The target was a STAS domain-containing protein from Streptacidiphilus, or possibly one domain of it: MESTVNTRVHEEKCRIVRPRGELDLANASAFGGSLGGLEAPGGVGAAGGPEPRLVGVEPPWDVPRVVVDLTEVTFMDLSPLRELRVALVRAEQHGGWVRLVHNHPGIDRLLHATRLAEVFPRYASLAAARAGEASRHRL

We begin with a 71-residue minibinder: SAEELDRALRIAIDLIVDGHDDAAQGIFEQVKRDPSITPAEFAQMKRDNTNYHVERLESVNAAHKAARQAL

Predicted complex (target, then binder):
């Protein structure tokens, strides 16, 4: 009985960023700021608003694990991709990750065209992203 | 005119690609305020111009793949 009793209930703590609407040049910098929190940035929502985080999930301030939920994004241009790449590099330097939830064919196409689909595999849901279970289906 | 605004947005996207975000933002604001378009039309024009750039990237990717396979 050496292992801890609760290994099955352990979920890696992560921070949820959920932008809404258009994610473009006008808000890409604020979006990037919301992704870059190695300093537990508490209360920072997705670009454009205070959005409730998952209650009881606090991002580890020294191991960044971020789910970016793009399911309410209606349009995304090239600017937020730069911010996503910066956030991923920083997260991986500290043993963390950045995972994207999206189900819009336009976002999928953008990621493939820019050759970022293998860097940011698609997660179909928040639950799948937390579990690390990427979708194998192209949109 | 809609054509002038469309060309302006294409220029703005080129500026983003070149790293001139502040200039691109200025163009976005100018187009967004133009009385000849609605917010919905502005959003559609952004989508259309981004889609154009994506199609260009897809063509470049296909050409690179074909060239690699020929070697």
């Amino acid at each position: 009985m050496e292992s801890t009793v609760n290994t099955r209930v352990h979920e890696e703590k992560c921070r949820i960023v959920r932008p809404r609407g258009e994610l473009d040049l006008a808000n890409a910098s604020a979006f990037g700021g919301s992704l870059g929190g190695l300093e537990a940035p508490g209360g920072v929502g997705a670009a454009g608003g205070p959005e409730p985080r998952l209650v009881g999930v606090e991002p580890p301030w020294d191991v960044p694990r971020v789910v970016v939920d793009l399911t309410e994004v209606t349009f995304m241009d090239l600017s937020p991709l730069r911010e996503l790449r910066v956030a991923l590099v920083r997260a991986e330097q500290h043993g963390g990750w950045v995972r994207l939830v999206h189900n819009h064919p336009g976002i999928d196409r953008l990621l493939h065209a820019t050759r970022l689909a293998e860097v940011f595999p698609r997660y179909a849901s928040l639950a799948a992203a937390r579990a690390g279970e990427a979708s194998r289906h192209r949109l | 005119s809609a054509e002038e605004l469309d060309r302006a947005l294409r220029i703005a996207i080129d500026l983003i690609v070149d790293g001139h975000d502040d200039a691109a933002q200025g163009i976005f604001e100018q187009v967004k305020r133009d009385p000849s378009i609605t917010p919905a039309e502005f959003a559609q024009m952004k989508r259309d111009n981004t889609n154009y750039h994506v199609e260009r990237l897809e063509s470049v990717n296909a050409a690179h793949k074909a060239a690699r396979q020929a070697l």

The site combined a hydrophobic patch, including the target's Leu25, Phe75 and Leu78, with the acidic Glu22, Asp24 and Asp77 and the basic Arg82, Arg85, Arg109 and Arg115. The binder faced it with two helices. Every structure and binding effect you will meet here was predicted by computation, not measured.

## Step 1: V17M

It would seem that V17M left predicted affinity where it was. Val17, on the binder's first helix, only grazed the target's Leu78. The longer methionine also brushed Arg82, but packed firmly against neither.

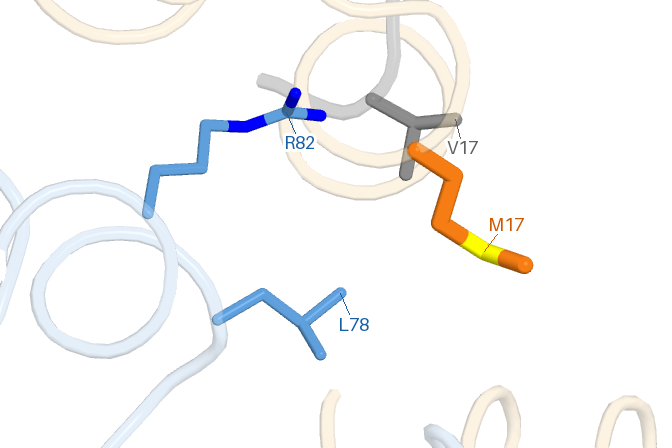
V17M beside the target's Leu78 and Arg82, with the old side chain gray, the new one orange and target residues blue. Throughout, dashed lines are the polar contacts of just the one model drawn; the text counts only contacts that most of the models share.

## Step 2: N51Q

N51Q appeared to have no effect on modelled binding. On the second helix, both amides merely skimmed the target's Arg109. The binder's Asn61 picked up packing against Arg115, without evident benefit.

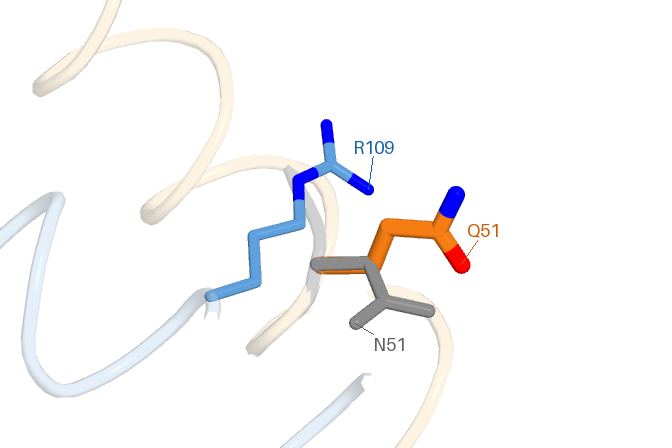
N51Q beside the target's Arg109.

## Step 3: E58S

The predicted effect of E58S on affinity was detrimental. Glu58, on the second helix, had packed against the target's Arg109 and formed a salt bridge with it. The variant could not be placed with confidence; presumably serine lacked the necessary reach and charge.

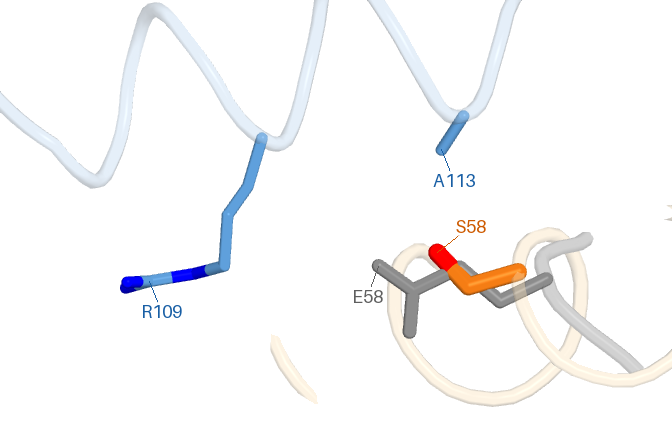
E58S with the target's Arg109 and Ala113.

## Step 4: R47M

When R47M was introduced into the running best, predicted binding declined sharply. Arg47, on the second helix, had lain against the target's Phe75 and hydrogen-bonded to the backbone of Thr74. No reliable pose emerged with methionine, which suggests that a greasy chain could not replace one with a charged, hydrogen-bonding tip.

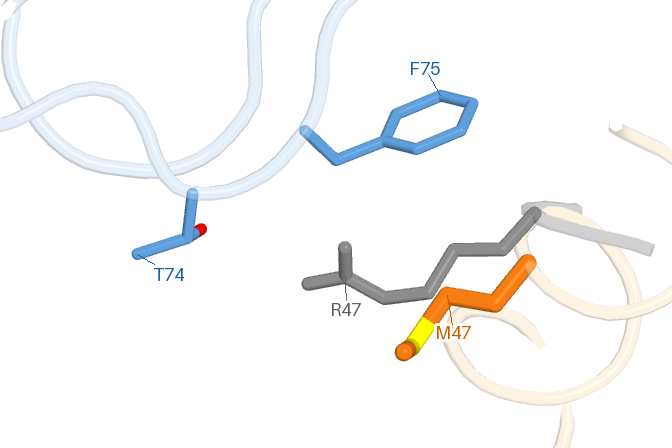
R47M with the target's Thr74 and Phe75.

## Step 5: E58D

It would seem that E58D left computed affinity far lower, with the pose uncertain. Aspartate kept the negative charge but was one carbon shorter, perhaps too short to pair well with the target's Arg109. It also favors helices less than glutamate does.

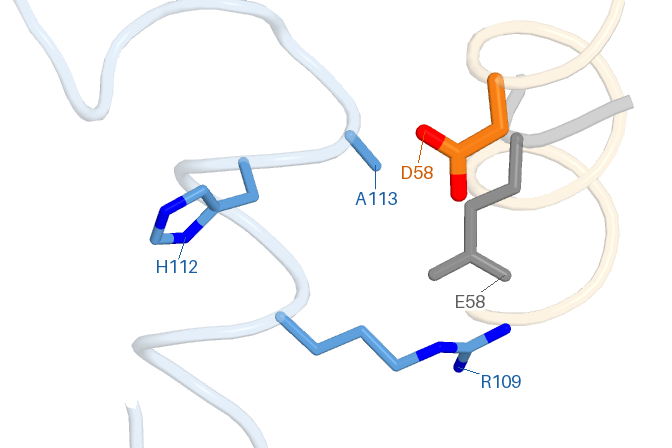
E58D with the target's Arg109, His112 and Ala113.

## Step 6: E55P

E55P appeared to impair predicted binding severely and left no trustworthy pose. Glu55 had also formed a salt bridge with the target's Arg109. Proline removed that charge, but it also lacks the backbone hydrogen a helix needs, so distortion of the second helix may have been the real cost.

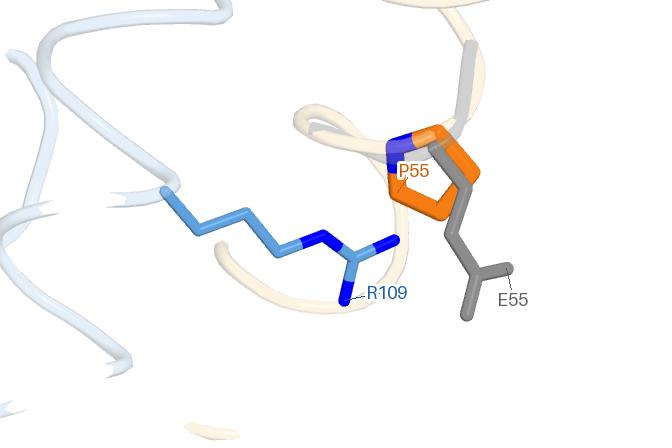
E55P beside the target's Arg109.

## Step 7: E58T

The expected effect of E58T on affinity was detrimental, and the binder's placement was again doubtful. Like serine, threonine offered a short, neutral side chain, probably a poor substitute for glutamate's packing and charge pairing with the target's Arg109.

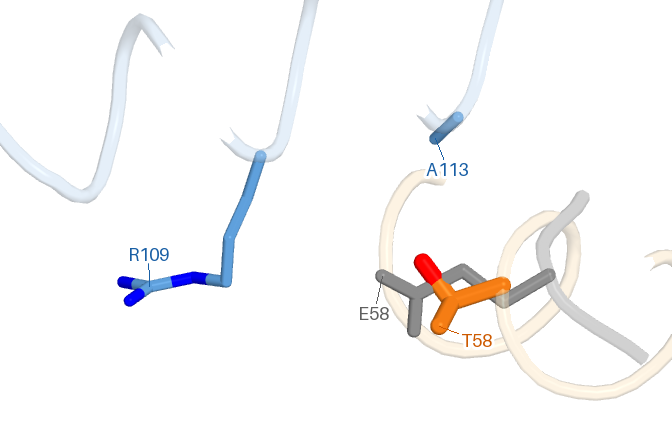
E58T with the target's Arg109 and Ala113.

## Step 8: H53F

With H53F in the running best, modelled binding fell steeply. His53, on the second helix, had rested against the target's Leu78. You might expect phenylalanine to suit a leucine, yet no dependable pose resulted. The larger ring may have crowded the site, or histidine's polar nitrogens may have mattered.

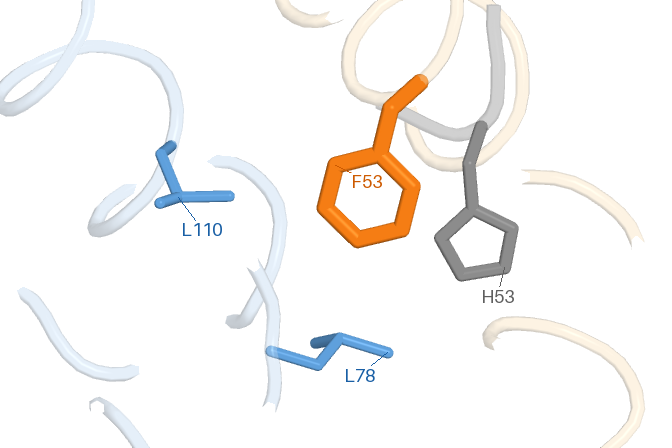
H53F with the target's Leu78 and Leu110.

## Step 9: Q25R

It would seem that Q25R left predicted affinity higher. The binder's Gln25, on the first helix, had only brushed the target's Leu25 and Ala26. Arginine packed against that leucine, so its long hydrocarbon stem plausibly helped. The binder's Asn61 also gained packing on Arg115, although that had brought nothing in step 2. Q25R joined the running best.

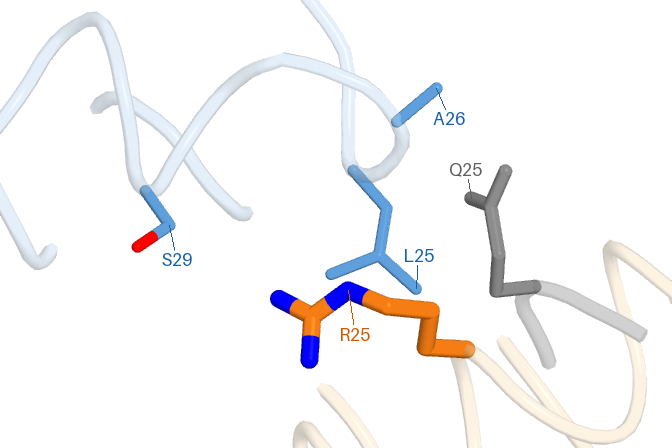
Q25R with the target's Leu25, Ala26 and Ser29.

## Step 10: N61R

N61R appeared to weaken computed binding greatly, leaving the pose unresolved. Asn61, on the second helix, had hydrogen-bonded to the backbone of the target's Ala113 and packed against Arg115. Arginine was probably too long to preserve that bond, and would have brought positive charge toward Arg115.

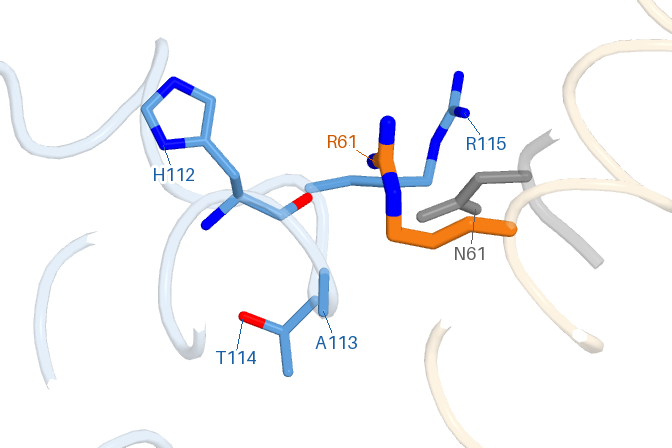
N61R laid onto the earlier design's pose, with the target's His112, Ala113, Thr114 and Arg115.

## Step 11: E58K

The predicted effect of E58K on affinity was strongly detrimental, with no convincing pose. Lysine reversed the charge facing the target's Arg109, likely turning attraction into repulsion. Every replacement so far was consistent with a need for both glutamate's length and its charge, though the contacts did not explain why aspartate fared worse than the neutral residues.

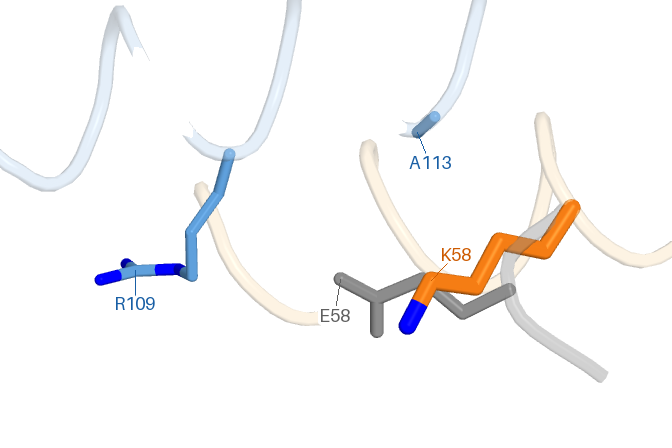
E58K with the target's Arg109 and Ala113.

## Step 12: R47K

When R47K entered the running best, predicted binding held steady. In this design, Arg47 packed on the target's Phe75 and formed a salt bridge with Glu22. Lysine kept the packing but lost the bridge. Set beside methionine, this suggested that a long, positive side chain mattered more than any particular polar contact. Arg47 stayed.

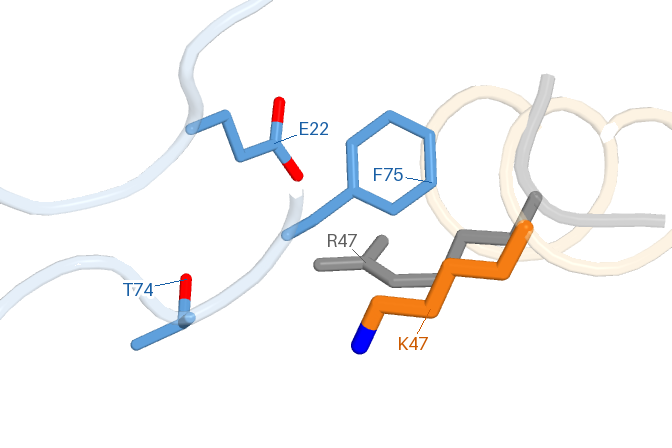
R47K with the target's Glu22, Thr74 and Phe75.

## Step 13: T50D

It would seem that T50D left modelled affinity much lower, and the complex was no longer confidently predicted. Thr50, on the second helix, had nestled against the target's Phe75 and Asp77. Aspartate would have put a negative charge beside both an aromatic ring and another acid, a likely mismatch.

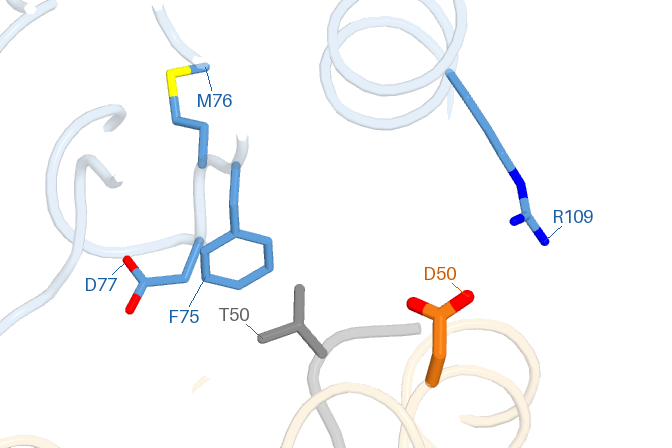
T50D laid onto the earlier design's pose, with the target's Phe75, Met76, Asp77 and Arg109.

## Step 14: A24G

A24G appeared to improve predicted binding greatly. Alanine and glycine alike scarcely touched the target's Leu25, so the local contact did not explain it. Elsewhere, the binder's Ile13 gained packing on Leu25, Asp77 and Leu78. Meanwhile its Ile16 left Leu78, its Asp21 left Leu25, and its Glu55 lost the salt bridge to Arg109. Removing a methyl group may have let the first helix settle differently. A24G was carried forward.

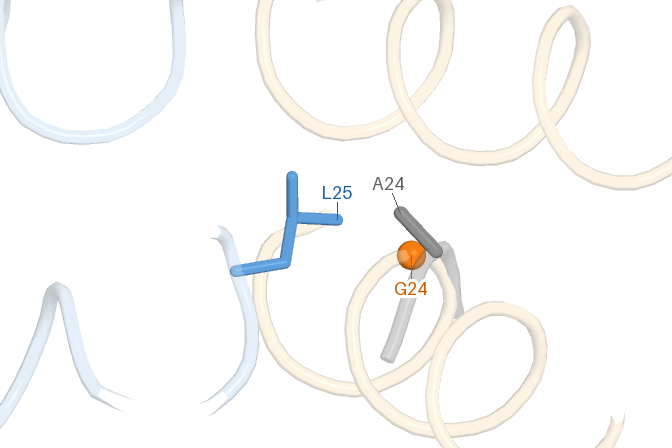
A24G beside the target's Leu25.

## Step 15: F28R

The computed effect of F28R on affinity was beneficial. Phe28, on the first helix, had packed against the target's Asp24, Leu25 and Ala26, whereas arginine kept only Ala26. The binder's Ile13 moved from Leu25, Asp77 and Leu78 to Thr114 and Arg115, and its Leu9 also reached Arg115. The gain may have come from this rearrangement, or from positive charge near the target's acidic loops, although Arg28 made no salt bridge. F28R was kept.

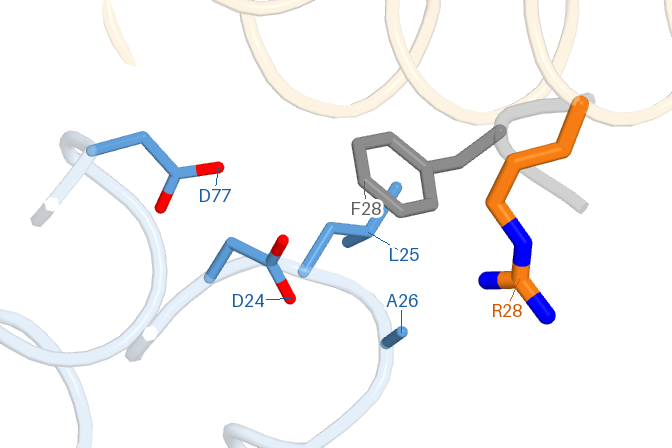
F28R with the target's Asp24, Leu25, Ala26 and Asp77.

## Step 16: H64R

When H64R was added to the running best, expected binding held steady. His64, on the second helix, had made only glancing contact with the target's Arg115. Arginine set a like charge close to it, and the binder's Asn61 lost its hydrogen bond to Arg115. Neither change carried an evident cost, perhaps because this edge could adjust. His64 stayed.

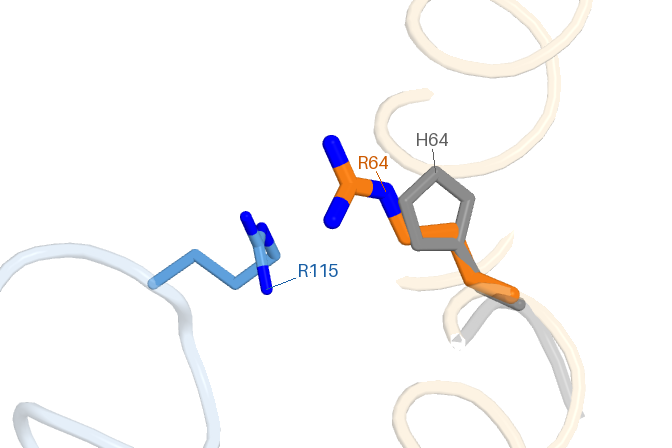
H64R beside the target's Arg115.

## Step 17: R28K

It would seem that R28K left predicted affinity unchanged. Lysine made no lasting contact with the target, so arginine's packing on Ala26 looked dispensable. What the two shared, positive charge and the absence of phenylalanine's ring, may have counted for more. Arg28 stayed.

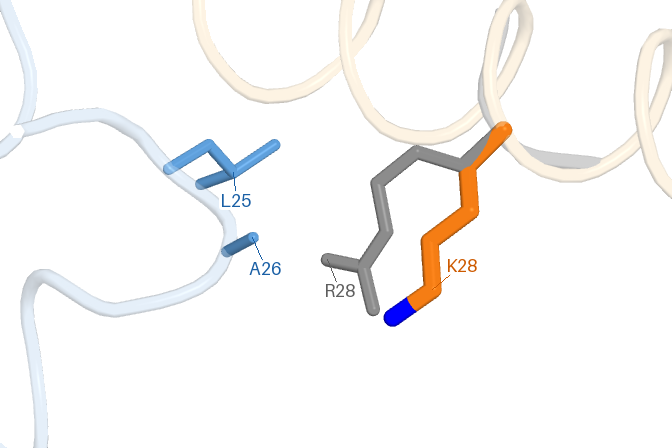
R28K with the target's Leu25 and Ala26.

## What the predictions favored

The best design overall combined Q25R, A24G and F28R: SAEELDRALRIAIDLIVDGHDDAGRGIREQVKRDPSITPAEFAQMKRDNTNYHVERLESVNAAHKAARQAL

Its interface was modelled with confidence, and its predicted binding was far better than the starting design's.

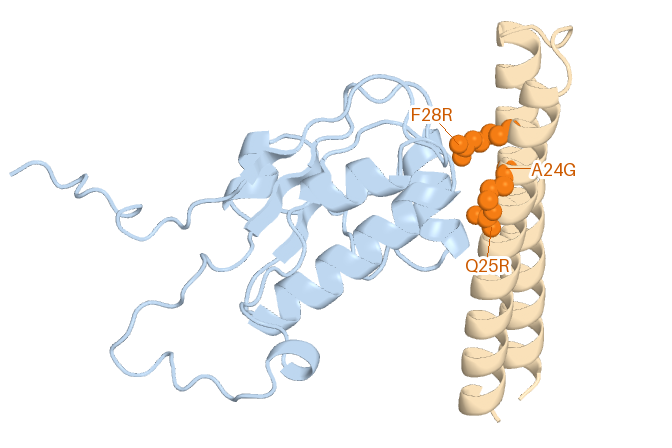
The final complex, with the target pale blue, the binder pale orange and side chains differing from the start as orange spheres.

On the first helix, the predictions favored glycine at 24, arginine at 25 and a flexible, positive residue at 28. These may have worked largely through positioning, since Arg25 was no longer among the final contacts. The binder's Leu9 and Ile13 supplied hydrophobic packing on the target's Arg115, and its His20 lay against Asp77 and Leu78. Its Asp14 paired with Arg85, and its Asp18 and Asp21 with Arg82, though none of these contacts was tested by mutation.

The second helix was best left intact. Its Lys46 bridged the target's Glu22 and Asp24, while its Val54 and Leu57 covered Leu78. The predictions favored arginine or lysine at 47 against Phe75, neutral threonine at 50 beside Asp77, histidine over phenylalanine at 53, glutamate at 58 for Arg109, and asparagine at 61 for the backbone of Ala113. They argued against methionine at 47, an acid at 50, proline at 55, a shorter or positive residue at 58, and arginine at 61.